# Reading a minibinder's interface with a RelE/StbE toxin

The binder covers a long patch on a bacterial addiction module toxin of the RelE/StbE family. It runs from a helix near the target's N-terminus, rich in charged side chains, across a partly hydrophobic sheet to a proline-containing loop.

Target sequence: MHIISIKMLREFWQKHPEAEGVLREWHSVVEHAEFSDFNHVRTMFNSADYVPPYTIFDVGGNNYRLVVIVRYRFKKVFVHKVMTHREYDDWNKLYRKGKG

Starting 94-residue minibinder: GVTFEELEKVNDAESFEEMDRREKELQEKYGLTSEEIDDRIEERLLEEEAEYTLAEGPAELKEMGIPNADKIAKEAYETFMKELEELKKKMENQ

Co-folded model of the target and the binder:
Amino acid sequence: MHIISIKMLREFWQKHPEAEGVLREWHSVVEHAEFSDFNHVRTMFNSADYVPPYTIFDVGGNNYRLVVIVRYRFKKVFVHKVMTHREYDDWNKLYRKGKG
Amino acid sequence: GVTFEELEKVNDAESFEEMDRREKELQEKYGLTSEEIDDRIEERLLEEEAEYTLAEGPAELKEMGIPNADKIAKEAYETFMKELEELKKKMENQ
């Protein structure tokens, strides 16, 4: 997959140095993968979730969340947000409330 | 101002070291901070994703077998446009 805004990953681990290794690993795995659909994503990332229009990845055990947009036709992944688990829980509550 | 091709070149770097060098070139050329570069990248990406969702979103979702594709694509478009508006407001206050 072509990952757009790897700068977002670097900006996050500059604030959270302990996240660098797991974010670099996520980047390496996804960069070399060719996902065909969300089911394919789930085979490699068992805890991935689909919250339209976003795909959510758990990294670093359960410490970090990547909120991304995946375009399977173009093999493209847009990194929209990188958050701690706590930040994601707050974001997810607001996001679901705003939709509902 | 900074072009989409220049911003993509930063993201397409083979290493984070090369990314930093390319970003620094854009910062110097356009008088931008690192945060302003991030905002320009996100703005362009949100514009493209909104445009794609409007034009191709329903067909892509139908191909994936997702029910209510037209409604979901419309809601996705509105989400991207709301985030784009919020980002543009942030950028105006810089």

The structures here are computed, and every effect on binding is a prediction drawn from them, not a measurement. Each candidate changes the binder and is compared with the reference, meaning the best design so far.

## 1. E42D

Binder Glu42, in helix 3, only grazes target His80. With aspartate there, predicted affinity holds steady, and the change is set aside. The pose shifts, and Asp42 forms a salt bridge with target Lys7 but also approaches target Glu11, so attraction and repulsion may cancel.

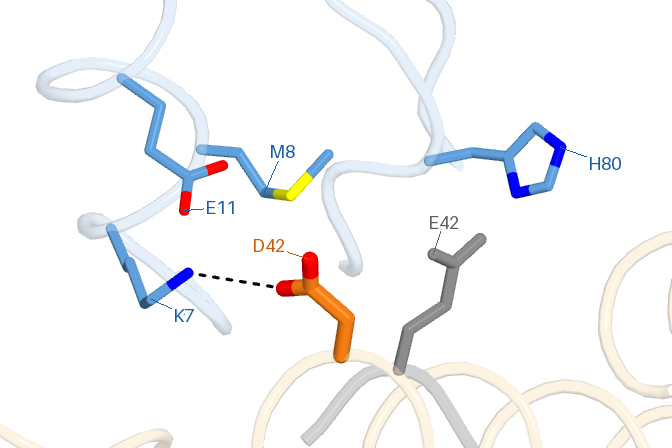
E42D near target Lys7, Met8, Glu11 and His80, with the old side chain gray, the new one orange and target residues blue. Dashes in these pictures mark polar contacts in a single prediction; the discussion ignores those that don't recur across predictions.

## 2. D38S

Binder Asp38, in helix 3, forms a salt bridge with target Lys7 while lying close to the negative Glu11. Serine is predicted to improve binding, and this candidate becomes the reference. Ser38 hydrogen-bonds to both target residues. A neutral hydroxyl probably suits this mixed-charge spot because it can partner either one without repelling the other.

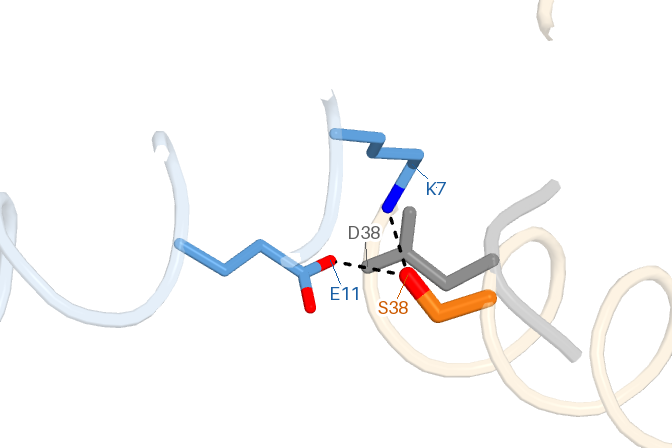
D38S beside target Lys7 and Glu11.

## 3. D20E

In helix 2, binder Asp20 makes a salt bridge to target Arg10. Lengthening it to glutamate leaves predicted affinity about level, so Asp20 stays. The bridge survives, suggesting that either acid can reach the flexible arginine.

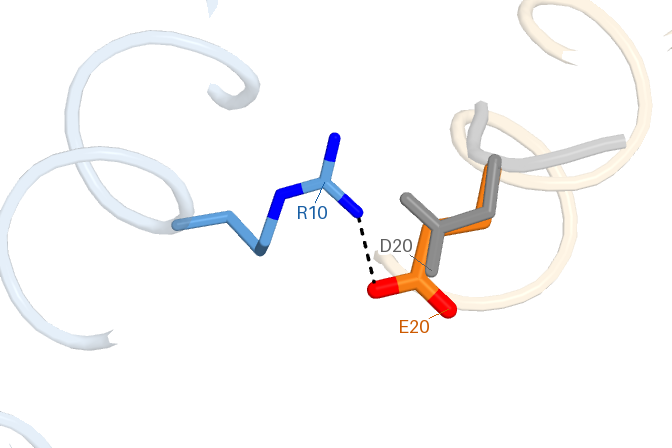
D20E with target Arg10.

## 4. F16L

Binder Phe16, in helix 2, rests against target Ile6, Arg10, Trp13 and Arg24. Leucine has little predicted effect and is not kept. It retains only Ile6 and Arg10, so the ring's wider reach seems dispensable.

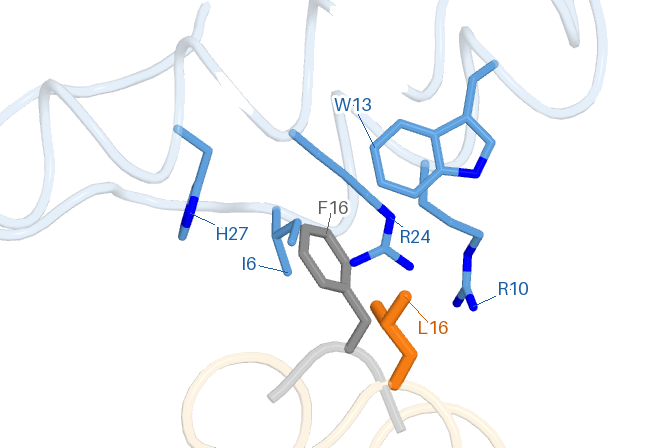
F16L among target Ile6, Arg10, Trp13, Arg24 and His27.

## 5. E23D

Binder Glu23, also in helix 2, lies against target Lys7 and forms a salt bridge with it. Predicted affinity increases with aspartate, which is carried forward. Asp23 makes the same contacts, so they do not explain the gain. A subtle reseating may contribute, since binder Phe16 trades target Arg10 for Leu9 and His27.

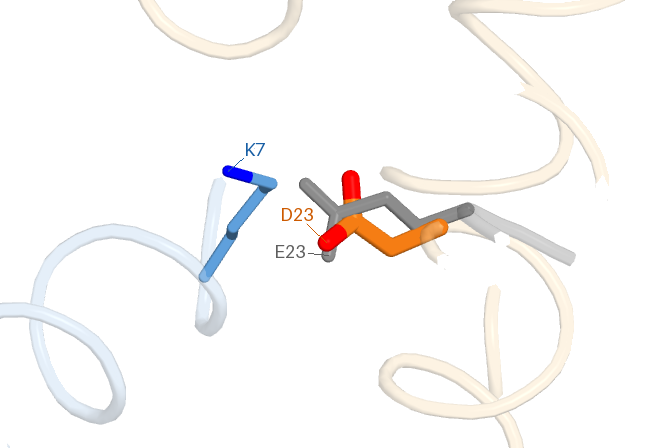
E23D next to target Lys7.

## 6. A59H

Binder Ala59, in helix 3, just brushes target Arg73. Histidine makes no appreciable difference to predicted binding, and the reference stands. The larger side chain finds no lasting partner, so this position probably lies at the interface's margin.

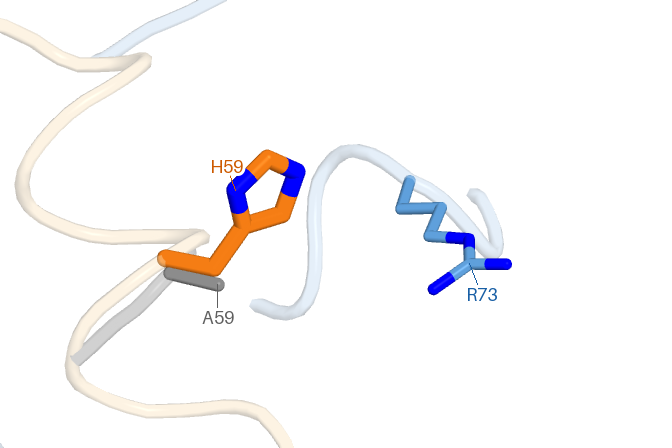
A59H near target Arg73.

## 7. S15W and E60S

Binder Ser15, in a loop, has only glancing contact with target Ile6. Binder Glu60, in helix 3, forms a salt bridge with target Arg71 and touches Arg73. Together, the changes are predicted to impair binding severely, and both are discarded. The model finds no reliable placement for this binder. Crowding by tryptophan or loss of the bridge could be responsible, but neither is tested alone.

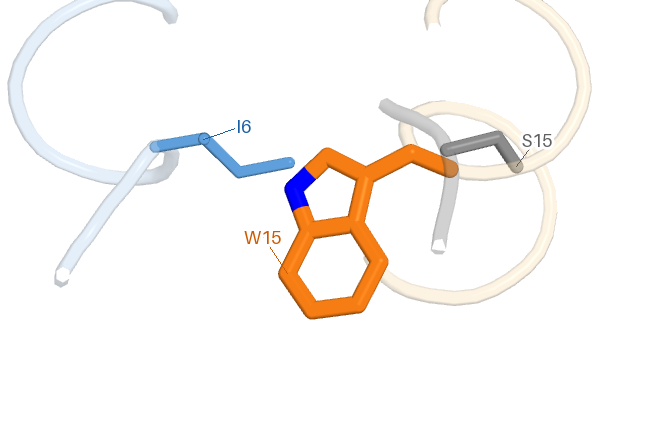
S15W near target Ile6, with the candidate overlaid on the reference's pose.

## 8. F16Y

In the current reference, binder Phe16 contacts target Ile6, Leu9, Trp13 and His27. With tyrosine, predicted affinity is essentially unchanged, so phenylalanine remains. Tyr16 hydrogen-bonds to His27 and swaps Leu9 for Arg10 and Arg24. As with leucine, the site seems to accept different large side chains without a clear preference.

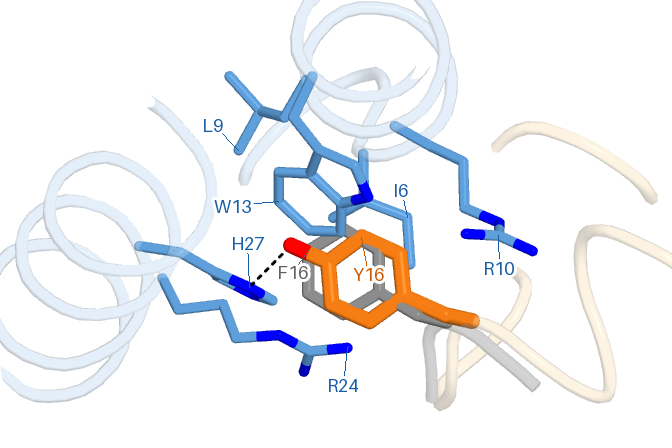
F16Y among target Ile6, Leu9, Arg10, Trp13, Arg24 and His27.

## 9. S38P

Binder Ser38 hydrogen-bonds to target Lys7 and Glu11. Predicted affinity decreases sharply with proline, which is rejected. No dependable bound arrangement emerges. Proline lacks both the hydroxyl and a backbone NH, so it likely removes those bonds and distorts helix 3.

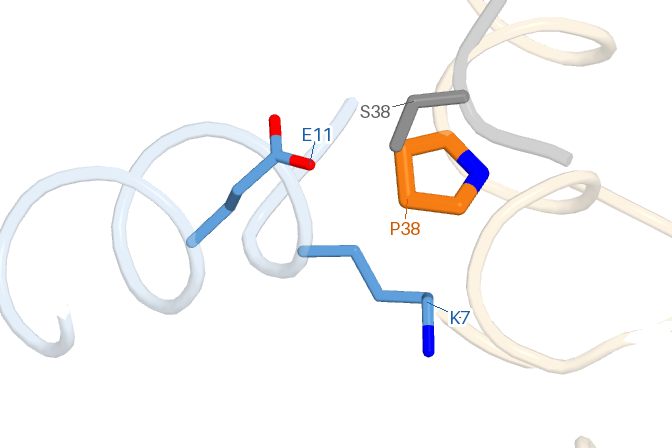
S38P with target Lys7 and Glu11.

## 10. E83K

Binder Glu83, in helix 4, hydrogen-bonds to target Tyr54 and His80 and leans on the latter. Reversing its charge is roughly neutral for predicted binding, and Glu83 stays. Lys83 bonds to the backbone of His80 instead, suggesting that negative charge is not required here.

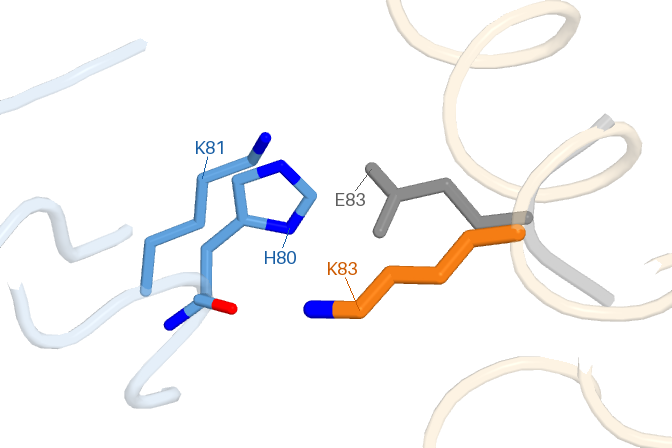
E83K near target His80 and Lys81, with the reference binder overlaid on the candidate's pose.

## 11. E83L

This change replaces the same binder glutamate, partner to target Tyr54 and His80, with a nonpolar side chain. Predicted affinity hardly moves, and the reference is retained. Leu83 only skims both residues, so the original hydrogen bonds probably add little net benefit.

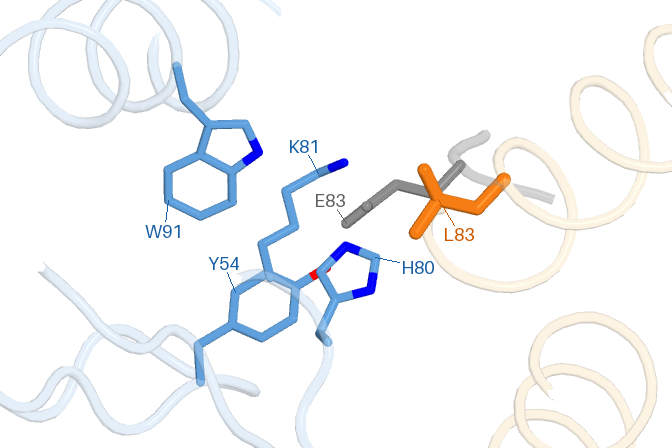
E83L amid target Tyr54, His80, Lys81 and Trp91.

## 12. L45N and I72T

Binder Leu45, in helix 3, sits against target Phe78, while binder Ile72, in helix 4, scarcely reaches target Pro52. The pair is predicted to improve binding, and both changes enter the reference. Asn45 keeps the Phe78 contact, and Thr72 settles against Pro52. Binder Glu42 now also meets Phe78, and binder Leu46 meets target His80. The more polar replacements may allow a closer fit, though neither can be credited individually.

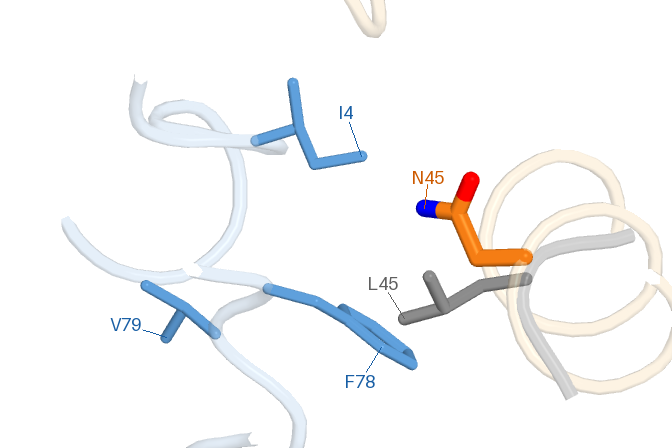
L45N with target Ile4, Phe78 and Val79.

## 13. K82R

Binder Lys82, in helix 4, makes only faint contact with target Gly98. Arginine gives much the same predicted affinity and is not adopted. It merely grazes target Tyr95, so neither basic side chain appears to do much here.

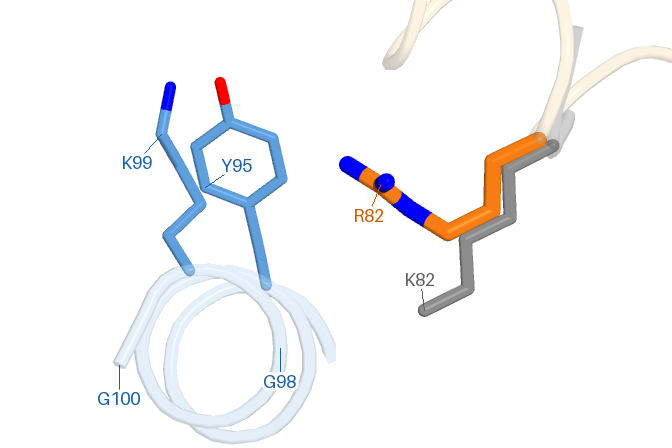
K82R near target Tyr95, Gly98, Lys99 and Gly100.

## 14. M19S

Binder Met19, in helix 2, lies across target Ile6, Lys7 and Arg10. Shrinking it to serine leaves predicted binding comparable, and methionine stays. Ser19 touches only Ile6. New contacts elsewhere, including a hydrogen bond from binder Ser34 to target Glu11, may compensate.

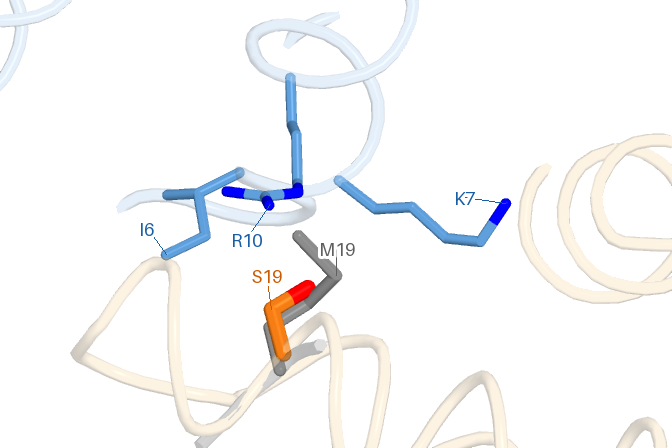
M19S beside target Ile6, Lys7 and Arg10.

## 15. E83D

Binder Glu83 now hydrogen-bonds to target Tyr54 and rests against His80. Predicted affinity stays level with aspartate, so the change is passed over. Asp83 hydrogen-bonds to both, which fits the impression from lysine and leucine that these bonds matter little.

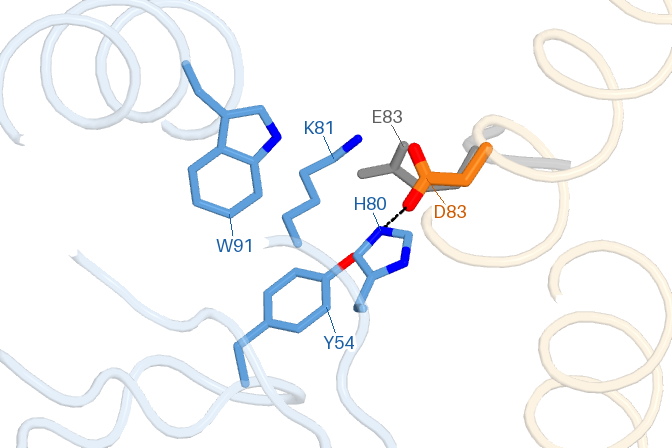
E83D amid target Tyr54, His80, Lys81 and Trp91.

## 16. S38D

Binder Ser38, hydrogen-bonded to target Lys7 and Glu11, reverts to its starting identity. This is predicted to impair binding, so serine is retained. Asp38 regains the Lys7 salt bridge but again sits near Glu11, as binder Asp23 now does too. Together with candidate 2, this suggests that the repulsion outweighs the bridge.

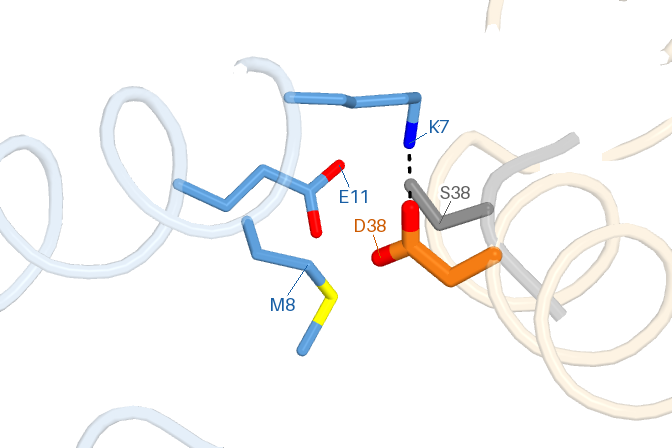
S38D with target Lys7, Met8 and Glu11.

## 17. M19L and Y52M

Binder Met19 contacts target Ile6, Lys7 and Arg10. Binder Tyr52, in helix 3, lies against target Arg71 and Phe74 and hydrogen-bonds to Arg73. Predicted affinity decreases greatly, and neither change is kept. Leu19 preserves methionine's contacts, while Met52 keeps Arg71 and Phe74 but loses the hydrogen bond. Binder Leu46, Ile66 and Thr72 also part from target His80, Tyr50 and Pro52, respectively. Losing tyrosine is a plausible cause, given that position 19 tolerates serine, but the changes are not separated.

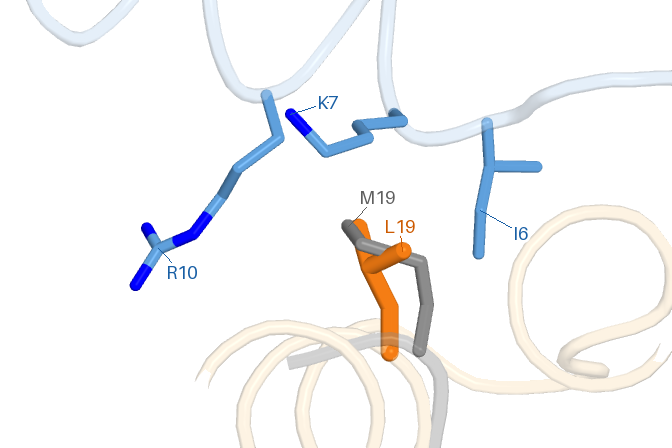
M19L beside target Ile6, Lys7 and Arg10.

## The best design and what this target wants

Candidate 12 is the best overall, carrying D38S, E23D, L45N and I72T. Its predicted affinity is far higher than the starting design's, and its interface is modeled with confidence.

Final sequence: GVTFEELEKVNDAESFEEMDRRDKELQEKYGLTSEEISDRIEERNLEEEAEYTLAEGPAELKEMGIPNADKTAKEAYETFMKELEELKKKMENQ

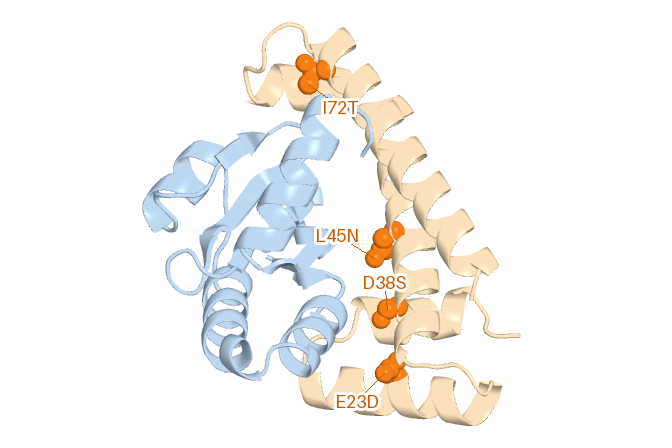
The final complex, with the target pale blue, the binder pale orange and side chains that differ from the start as orange spheres.

Along the target's N-terminal helix, the predictions favor carefully placed charge. Binder position 20 takes either acid opposite target Arg10, and position 23 prefers aspartate opposite Lys7. Position 38 faces both Lys7 and Glu11 and does best with serine, a small, neutral hydrogen-bonding residue.

Farther along, binder Glu49, Glu56, Glu60 and Glu63 pair with the basic patch of target Arg71, Arg73 and Lys76, while binder Tyr52 supplies an aromatic ring and a hydroxyl. None is tested alone, so retaining them is the cautious choice. Binder Asn45 and Leu46 cover target Phe78, and binder Thr72, Ala76 and Phe80 cover the target's Pro52–Pro53 loop. Here the predictions favor Asn45 and Thr72 together over the original hydrophobic pair.

Binder positions 16, 19, 59, 82 and 83 tolerate the single changes tried, with no clear predicted gain. The predictions argue against aspartate or proline at position 38, and against combining S15W with E60S or M19L with Y52M.